Student: The target is L-rhamnose mutarotase from Actinomycetes: MNQAAFHLVLKPEMGQRYEDLHSPVPPEISDQLGQAGIYNFSIFRDGDHIFGVLNYESESKIKEFLAKDVSPKWTQDIISICDYREVDSDLPLLKRLARVFRFEGA

The starting antibody Fv, numbered sequentially along each chain, is: VH: EVQLVQSGAEVKKPGASVKVSCKASGYKFGWFVMHWVRQAPGQGLEWIGYIAPAFGKATYRRKFQGRVTMTADTSTSTVYMELSSLRSEDTAVYYCARYSALEYAFAYWGQGTLVTVSS VL: DVQVTQSPSSLSASVGDRVTITCRSSQSLLDSDGYNRLSWYLHKPGKAPQLLIYEASNRASGVPDRFSGSGSGTDFTLTISSLQPEDFATYYCQQSYSSSRTFGQGTKVEIK

Here is the predicted structure of the unmutated complex.
Amino acid sequence: MNQAAFHLVLKPEMGQRYEDLHSPVPPEISDQLGQAGIYNFSIFRDGDHIFGVLNYESESKIKEFLAKDVSPKWTQDIISICDYREVDSDLPLLKRLARVFRFEGA
Amino acid sequence: EVQLVQSGAEVKKPGASVKVSCKASGYKFGWFVMHWVRQAPGQGLEWIGYIAPAFGKATYRRKFQGRVTMTADTSTSTVYMELSSLRSEDTAVYYCARYSALEYAFAYWGQGTLVTVSS
Amino acid sequence: DVQVTQSPSSLSASVGDRVTITCRSSQSLLDSDGYNRLSWYLHKPGKAPQLLIYEASNRASGVPDRFSGSGSGTDFTLTISSLQPEDFATYYCQQSYSSSRTFGQGTKVEIK
């Protein structure tokens, strides 16, 4: 099971705006997520900090998801409310997090 | 498909400046940084720096600090690298390159721009 | 800056030979997610560099099985199991642990 997690930081007081942009996401974004084989995608907020966890089916489909901008205005709106991150992965908005524990259960 | 298309070859005199462009398509332009890498004749690849286009923030290798300026125009999905106070040793092929978000590696490259600095 | 150094700087080989190139980093490239931030590229004159290996050991899309990478921390190896005519080129390792994405000096693989 492929899993990814990320952290991003919002500009001050942009939390509600971030939630509004995801309530709902544009249909073209939700369609793209489904076509990319992304599932169990949850996003959590604590103040200006955003954490996301998702499962995905394949690396190649994730590359296609990242390569195509199906909603340029929504993408610009998201970027406009995020703080710059020091680059460690080529994505100035977010940092991919290490998974340090996984329990699958029965 | 990700494509990085660079401006054409340049011939410059020592002391001049050069501005190379890189037009990007096929991906979420403002979502990624763009790097610049060069190769002088008979030399290896040399990283110059990167720009985060949506933020106008750039990081330069110390060797180039003060002589290089990177800018971006998000409306045309284009980044620029300007190198000033040119010397003969700046003669090189200049590449723009973008990392793959999942591979942490330069997966996409422009075709290269030859800059020749000669008297 | 994190420095990476390749060895050898050049080598001569025949088609079918096994070729090994090493890359040593001035500090560990093992990141907090358990992956090494080390990649390998093939470069021919007049062409853009081509990504071969990422995160020390993963082949990039479309790269033949004869290319493999290994190593962790500070010491890394690129191996070409059976050299082909199209593999005569210059090879570079590159670290992406720090924001200053430095390249090794290169290893030129020439026809014997």

Tutor: All the structures and outcomes here are computed predictions, untested by experiment.

Student: The first step makes heavy Phe55Val and light Ser32Trp. The phenylalanine rests against target Ile79, Tyr84, Pro92 and Leu93, while the serine grazes target Ala98. What happens?

Tutor: It is predicted to bind worse than the parent, meaning the best design so far, and is dropped. No reliable pose emerges. Valine may be too small for that hydrophobic patch, though the bulky tryptophan could also be responsible.

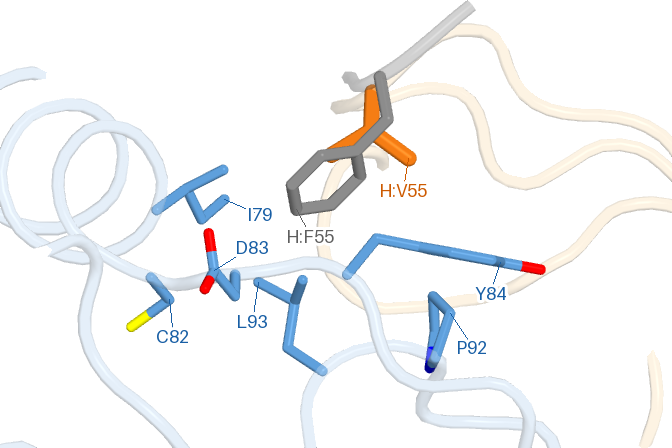
Heavy Phe55Val, old side chain gray and new orange, with target residues including Ile79, Tyr84 and Pro92 in blue. In every panel, a dashed line is a polar contact in that particular model; some don't hold up in repeat predictions, and the text doesn't count them.

Student: What about heavy Phe32Trp, Tyr99Phe and Ser100Tyr? The old residues meet target Leu91, Asp90 and, faintly, Lys63, respectively.

Tutor: Binding is predicted to be far worse, so the parent stays. Two side chains grow and might crowd the interface, but there is no trustworthy pose to confirm that.

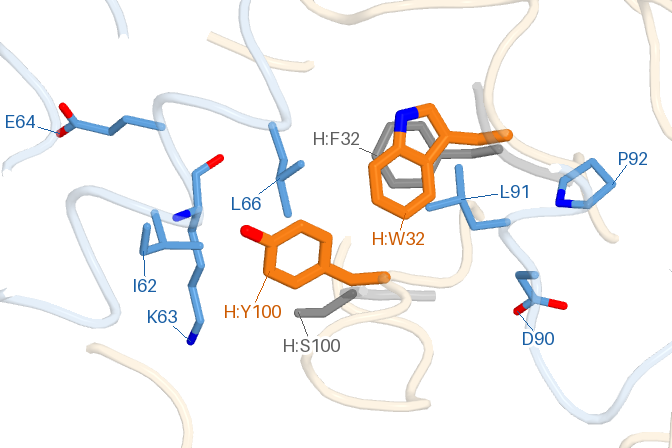
Heavy Phe32Trp and Ser100Tyr with target Lys63, Leu66, Asp90 and Leu91.

Student: Next come heavy Phe55Pro, at the target's Ile79 and Tyr84 patch, and heavy Tyr104His, whose tyrosine lies against target Asp88 and Ser89.

Tutor: This pair is predicted to bind far worse and is discarded. Its placement is uncertain. Proline removes an aromatic surface and constrains the loop, either of which could hurt, but the histidine's share is unknown.

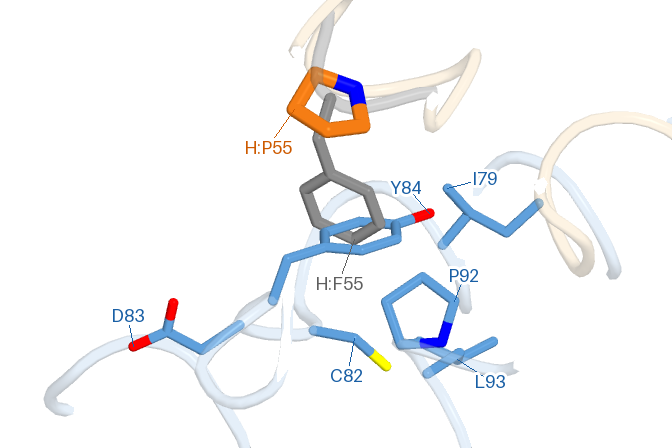
Heavy Phe55Pro with target Ile79, Tyr84, Pro92 and Leu93.

Student: And heavy Trp31Tyr with Lys57Asn? The tryptophan touches target Thr75, Ile78, Ile79 and Leu93, and the lysine leans on target Tyr84.

Tutor: Predicted binding is worse, so neither is kept. Asparagine still reaches target Tyr84, while tyrosine loses target Ile78 and holds the rest. Both side chains are smaller and may bury less surface.

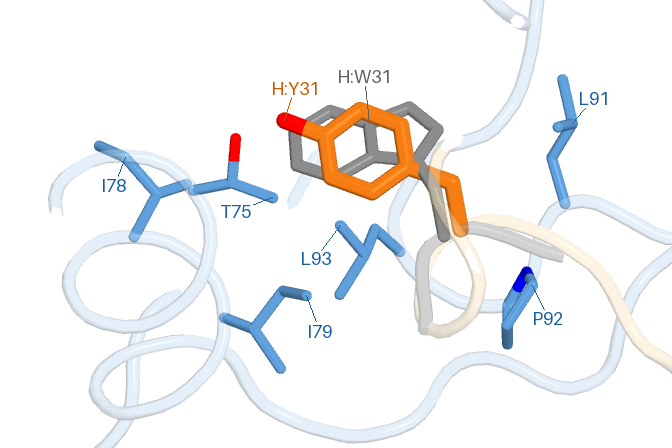
Heavy Trp31Tyr with target Thr75, Ile78, Ile79 and Leu93.

Student: Now heavy Gly30Leu and Val33Leu. The glycine hardly reaches target Ile79. The valine contacts target Asp90 and Pro92, with a hydrogen bond between its backbone and that of Asp90.

Tutor: This design is predicted to bind better and becomes the parent. Heavy Leu30 settles against target Ile79, and heavy Leu33 preserves the valine's contacts. Heavy Ala54 also meets target Ile79, while heavy Lys28 gains a hydrogen bond to target Gln32 and packing against target Phe65. Covering the hydrophobic isoleucine plausibly helps, although neither change is tested alone.

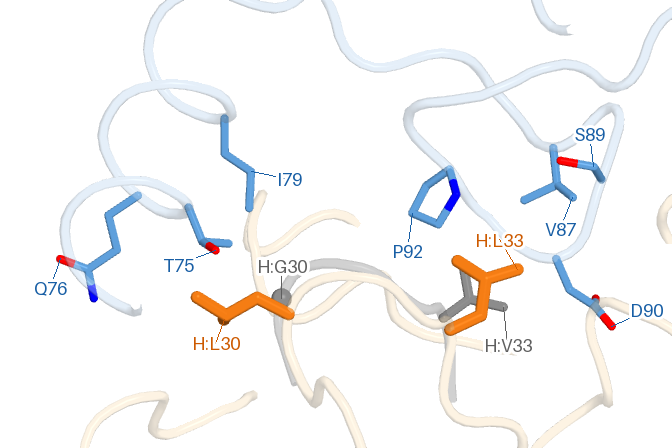
Heavy Val33Leu and Gly30Leu with target Ile79, Asp90 and Pro92.

Student: What do heavy Ala101Leu and Leu102Phe do? In this parent the alanine touches target Leu91, and the leucine lies along target Glu59, Ile62 and Lys63.

Tutor: Together they are predicted to bind far better, and both carry forward. Heavy Leu101 contacts target Leu66, Leu91 and Arg96, with a backbone hydrogen bond to that arginine. Heavy Phe102 keeps the old contacts and adds target Tyr56. Heavy Tyr104 also packs against target Arg96 and hydrogen-bonds to it. The larger nonpolar side chains probably fill space left open beside the target's helix.

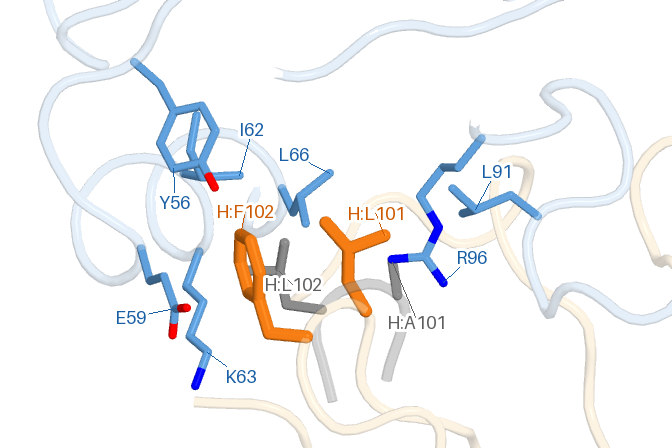
Heavy Leu102Phe and Ala101Leu with target Tyr56, Ile62, Leu66, Leu91 and Arg96.

Student: Then heavy Phe55Asn and Phe102Tyr. The first ring covers target Ile79, Asp83, Tyr84 and Pro92, the second target Tyr56, Glu59, Ile62 and Lys63.

Tutor: The variant is predicted to bind far worse, so both phenylalanines stay. It has no dependable pose. Each change puts a polar group into a partly hydrophobic site, where shedding water may cost more than it returns.

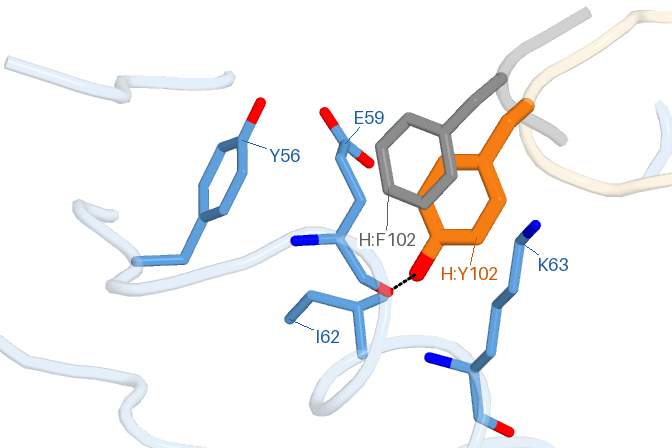
Heavy Phe102Tyr with target Tyr56, Glu59, Ile62 and Lys63.

Student: How about heavy Tyr99Ile, Ser100Asp and Tyr104Ser? The first tyrosine rests on target Asp90, the serine has no stable partner, and the second tyrosine packs and hydrogen-bonds with target Arg96.

Tutor: Better binding is predicted, making this the new parent. Heavy Asp100 forms a salt bridge with target Lys63. Heavy Ser104 hydrogen-bonds to target Asp90, which heavy Ile99 only brushes. Heavy Leu33 and His35 lose their hydrogen bonds to that aspartate, and heavy Ala52 leaves target Pro92. The new polar pairings may outweigh those losses, but the credit belongs to the combination.

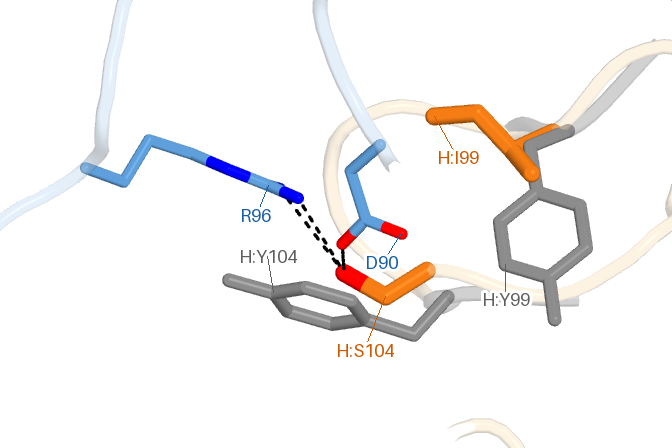
Heavy Tyr104Ser and Tyr99Ile with target Asp90 and Arg96.

Student: Next are heavy Leu33Val, Asp100Gly and Phe102Lys. The leucine touches target Ser89, Asp90 and Pro92, the aspartate pairs with target Lys63, and the ring sits by target Tyr56 and Ile62.

Tutor: That is predicted to bind far worse, and the parent stands. Neither glycine nor lysine holds a steady contact, and valine loses target Asp90. Giving up both the salt bridge and the ring's packing is the likely cost.

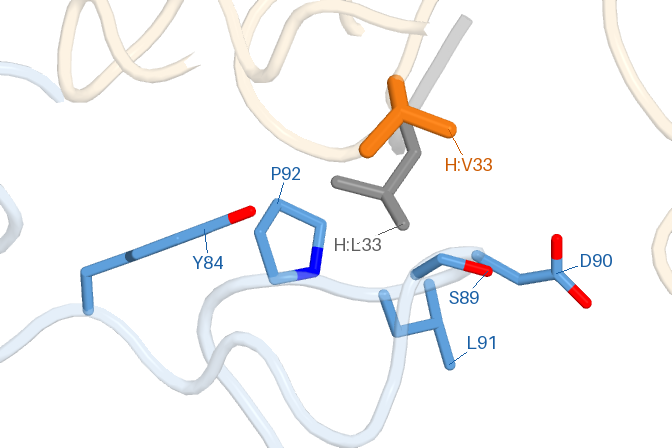
Heavy Leu33Val with target Ser89, Asp90 and Pro92.

Student: Suppose heavy Leu33Val, at that same target loop, comes with heavy Leu101Gly and light Ser98Lys? Heavy Leu101 contacts target Leu66 and Leu91, and the serine has no consistent contact.

Tutor: The prediction is far worse binding, so none is retained. Light Lys98 gains a salt bridge to target Asp88, but valine keeps only target Pro92 and glycine scarcely reaches target Leu91. Heavy Phe102 trades target Tyr56 and Glu59 for Leu91 and Arg96, and heavy Glu103 nears the like-charged target Glu59. Glycine may both empty a hydrophobic site and let the loop shift.

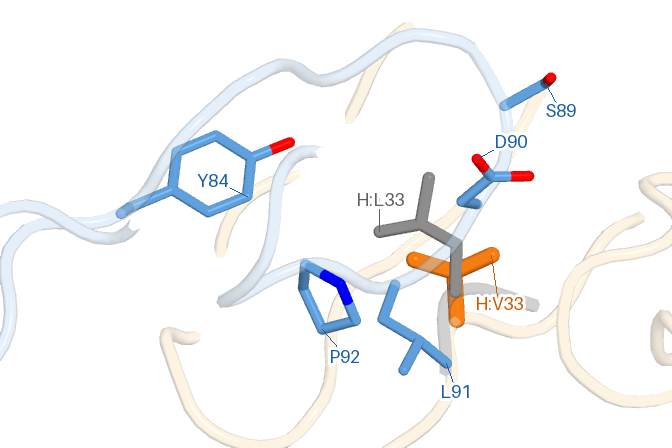
Heavy Leu33Val with target Tyr84, Asp90, Leu91 and Pro92.

Student: What of heavy Tyr27Val and Lys57Val? The tyrosine shares a backbone hydrogen bond with target Ala67, and the lysine lies against target Tyr84.

Tutor: They are predicted to bind worse and are set aside. Both contacts survive, and heavy Leu33 even regains its backbone bond to target Asp90, so the contacts don't explain this result.

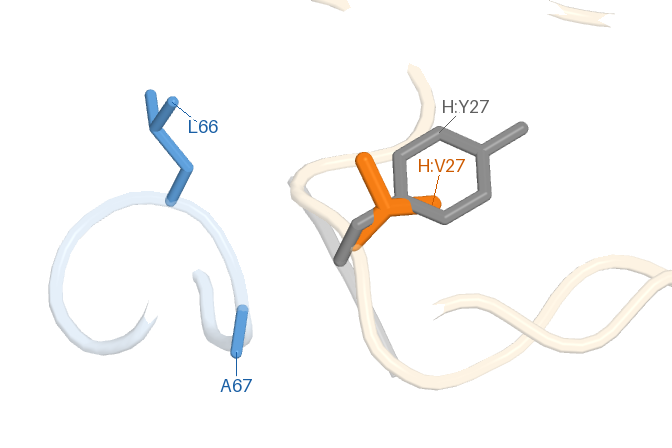
Heavy Tyr27Val with target Leu66 and Ala67.

Student: Now heavy Leu33Val and Ser104Tyr restore starting residues. The leucine meets target Ser89, Asp90 and Pro92, and the serine hydrogen-bonds to that aspartate.

Tutor: Predicted binding is about the same, and the parent is kept. Valine makes the same contacts, while tyrosine exchanges the hydrogen bond for packing against target Arg96. This suggests that the large losses in earlier steps containing heavy Leu33Val come mainly from the accompanying changes.

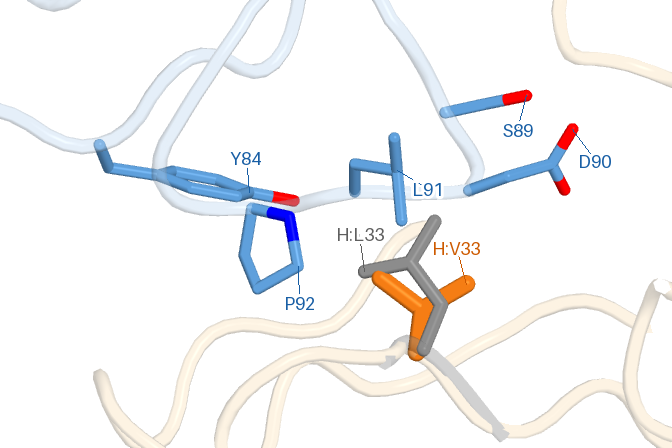
Heavy Leu33Val with target Ser89, Asp90, Leu91 and Pro92.

Student: And heavy Gly26Ile with Leu30Asn? The glycine skims target Ala67, and the leucine covers target Ile79.

Tutor: This one is predicted to bind far worse and goes no further. Both positions keep those contacts. Heavy Tyr27 swaps its backbone bond with target Ala67 for packing, heavy Lys28 stops packing against target Lys68, and heavy Phe32 leaves target Leu66, though hydrogen bonds to target Asp90 return. Polar asparagine may suit the target's isoleucine poorly, or replacing the glycine may distort the loop.

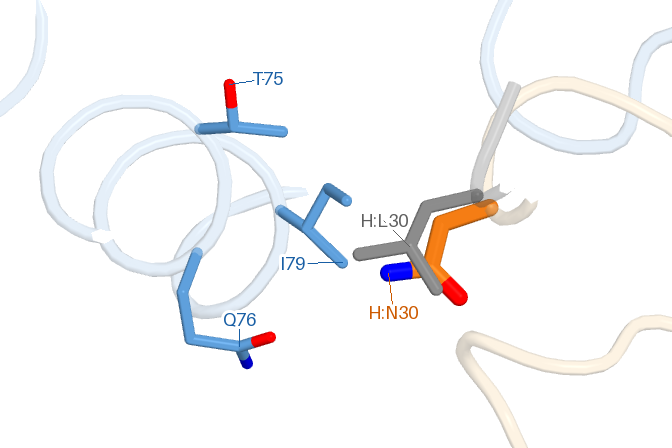
Heavy Leu30Asn with target Thr75, Gln76 and Ile79.

Student: Heavy Gly26Tyr changes that same glycine near target Ala67, and heavy Leu33Gly removes the side chain against target Ser89, Asp90 and Pro92. How does that fare?

Tutor: It is predicted to bind about as well as the parent, which remains in place. Tyrosine only grazes target Ala67, and glycine target Pro92. Heavy Ala52 now contacts that proline, perhaps compensating. Heavy position 26 can apparently accept bulk, which points toward heavy Leu30Asn in the previous step without proving it.

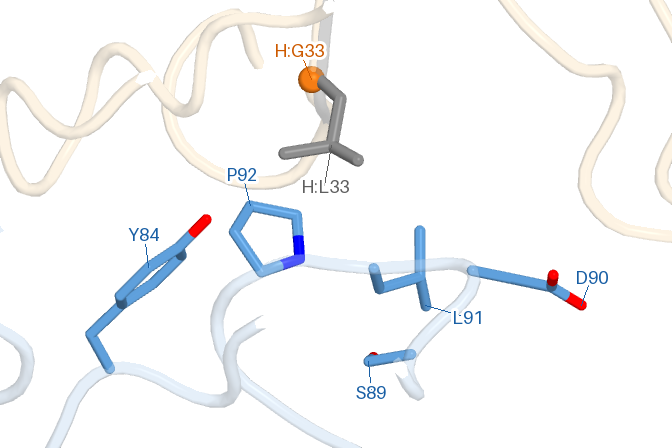
Heavy Leu33Gly with target Ser89, Asp90 and Pro92.

Student: Consider heavy Lys28Asn, Trp31Leu and Ser104Tyr. The lysine hydrogen-bonds to target Gln32 and the backbone of target Phe65, Leu66 and Lys68, and touches target Asp69. The tryptophan now rests on target Phe65 and Leu66, and the serine bonds to target Asp90.

Tutor: Binding is predicted to be roughly unchanged, so the parent stays. Asparagine makes a backbone bond with target Ala67 and touches Asp69. Leucine merely brushes target Leu91, Pro92 and Leu93, and tyrosine meets target Asp90 and Arg96. Heavy Phe32 and Leu101 both lose target Leu66. The contacts don't explain why so much loss is tolerated.

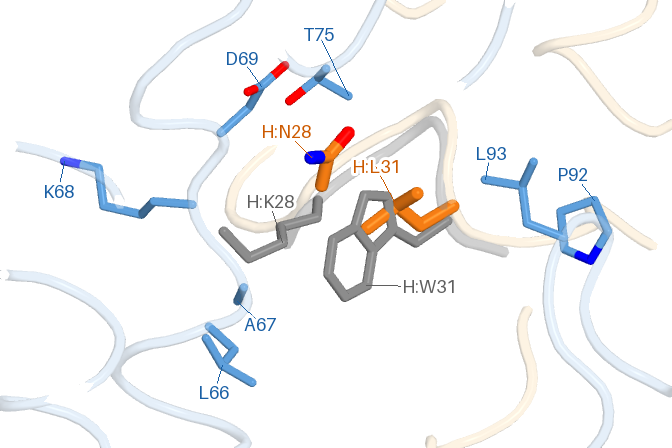
Heavy Lys28Asn and Trp31Leu with target Leu66, Ala67, Asp69 and Leu93.

Student: What if heavy Tyr27Val, at the backbone bond to target Ala67, comes with light Arg101Tyr? That arginine forms a salt bridge with target Asp90.

Tutor: Worse binding is predicted, and both are dropped. The backbone bond persists, but light Tyr101 only skims target Ser89. Losing the charge pair could matter, although both steps containing heavy Tyr27Val fare worse, so the valine may contribute.

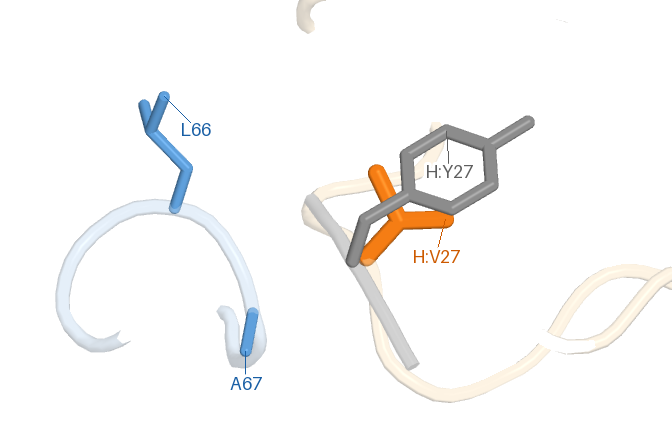
Heavy Tyr27Val alongside target Leu66 and Ala67.

Student: How about heavy Tyr50Phe and Phe55Leu? The tyrosine hydrogen-bonds to the backbone of target Glu86, and the phenylalanine spans target Ile79, Asp83, Tyr84, Pro92 and Leu93.

Tutor: The pair is predicted to bind far worse and is not kept. Heavy Phe50, lacking the hydroxyl, loses the bond and rests on target Val87. Heavy Leu55 retains only target Tyr84. Either the missing bond or the reduced coverage could account for the loss.

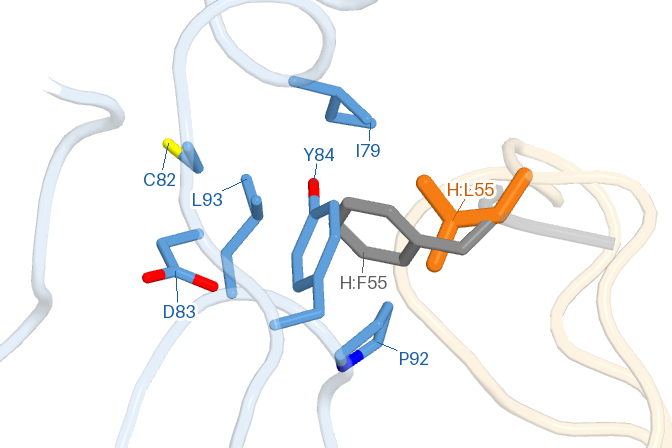
Heavy Phe55Leu with target Ile79, Asp83, Tyr84, Pro92 and Leu93.

Student: Which design comes out best overall?

Tutor: The one from the eighth step, predicted to bind far better than the start, with a confidently modelled interface. It carries heavy Gly30Leu, Val33Leu, Tyr99Ile, Ser100Asp, Ala101Leu, Leu102Phe and Tyr104Ser, and an unchanged light chain.

Its sequence is: VH: EVQLVQSGAEVKKPGASVKVSCKASGYKFLWFLMHWVRQAPGQGLEWIGYIAPAFGKATYRRKFQGRVTMTADTSTSTVYMELSSLRSEDTAVYYCARIDLFESAFAYWGQGTLVTVSS VL: DVQVTQSPSSLSASVGDRVTITCRSSQSLLDSDGYNRLSWYLHKPGKAPQLLIYEASNRASGVPDRFSGSGSGTDFTLTISSLQPEDFATYYCQQSYSSSRTFGQGTKVEIK

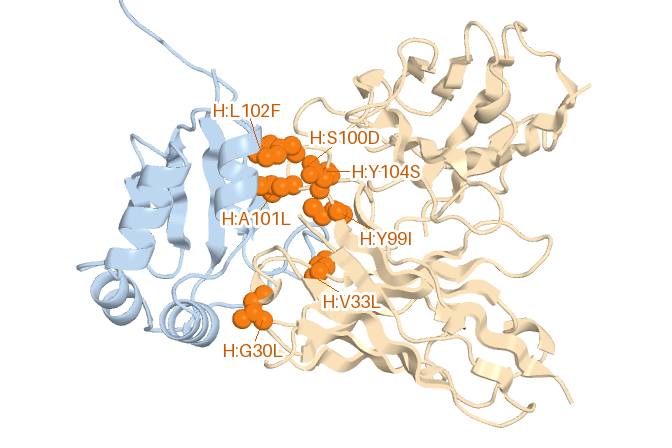
The whole final complex, target pale blue and binder pale orange, with side chains that differ from the start as orange spheres.

Student: So what does this target want from a binder?

Tutor: The predictions favor well-covered hydrophobic patches, though changes always come in groups, so each position's role is inferred. They favor phenylalanine at heavy 55 over target Ile79, Tyr84 and Pro92, leucine at heavy 30 against target Ile79, leucine at heavy 101 by target Leu66 and Leu91, and phenylalanine at heavy 102 by target Tyr56 and Ile62.

Around those, they favor matched polar partners: heavy Asp100 for target Lys63, light Arg101 for target Asp90, and heavy Tyr50 for the backbone of target Glu86. Heavy 33 and 104 look more permissive, and heavy 26, 28 and 31 tolerate some replacements.

The predictions argue against smaller or polar residues at heavy 55, asparagine at heavy 30, glycine at heavy 101, a hydroxyl or positive charge at heavy 102, and probably valine at heavy 27. A new salt bridge elsewhere should not be expected to make up for lost hydrophobic packing.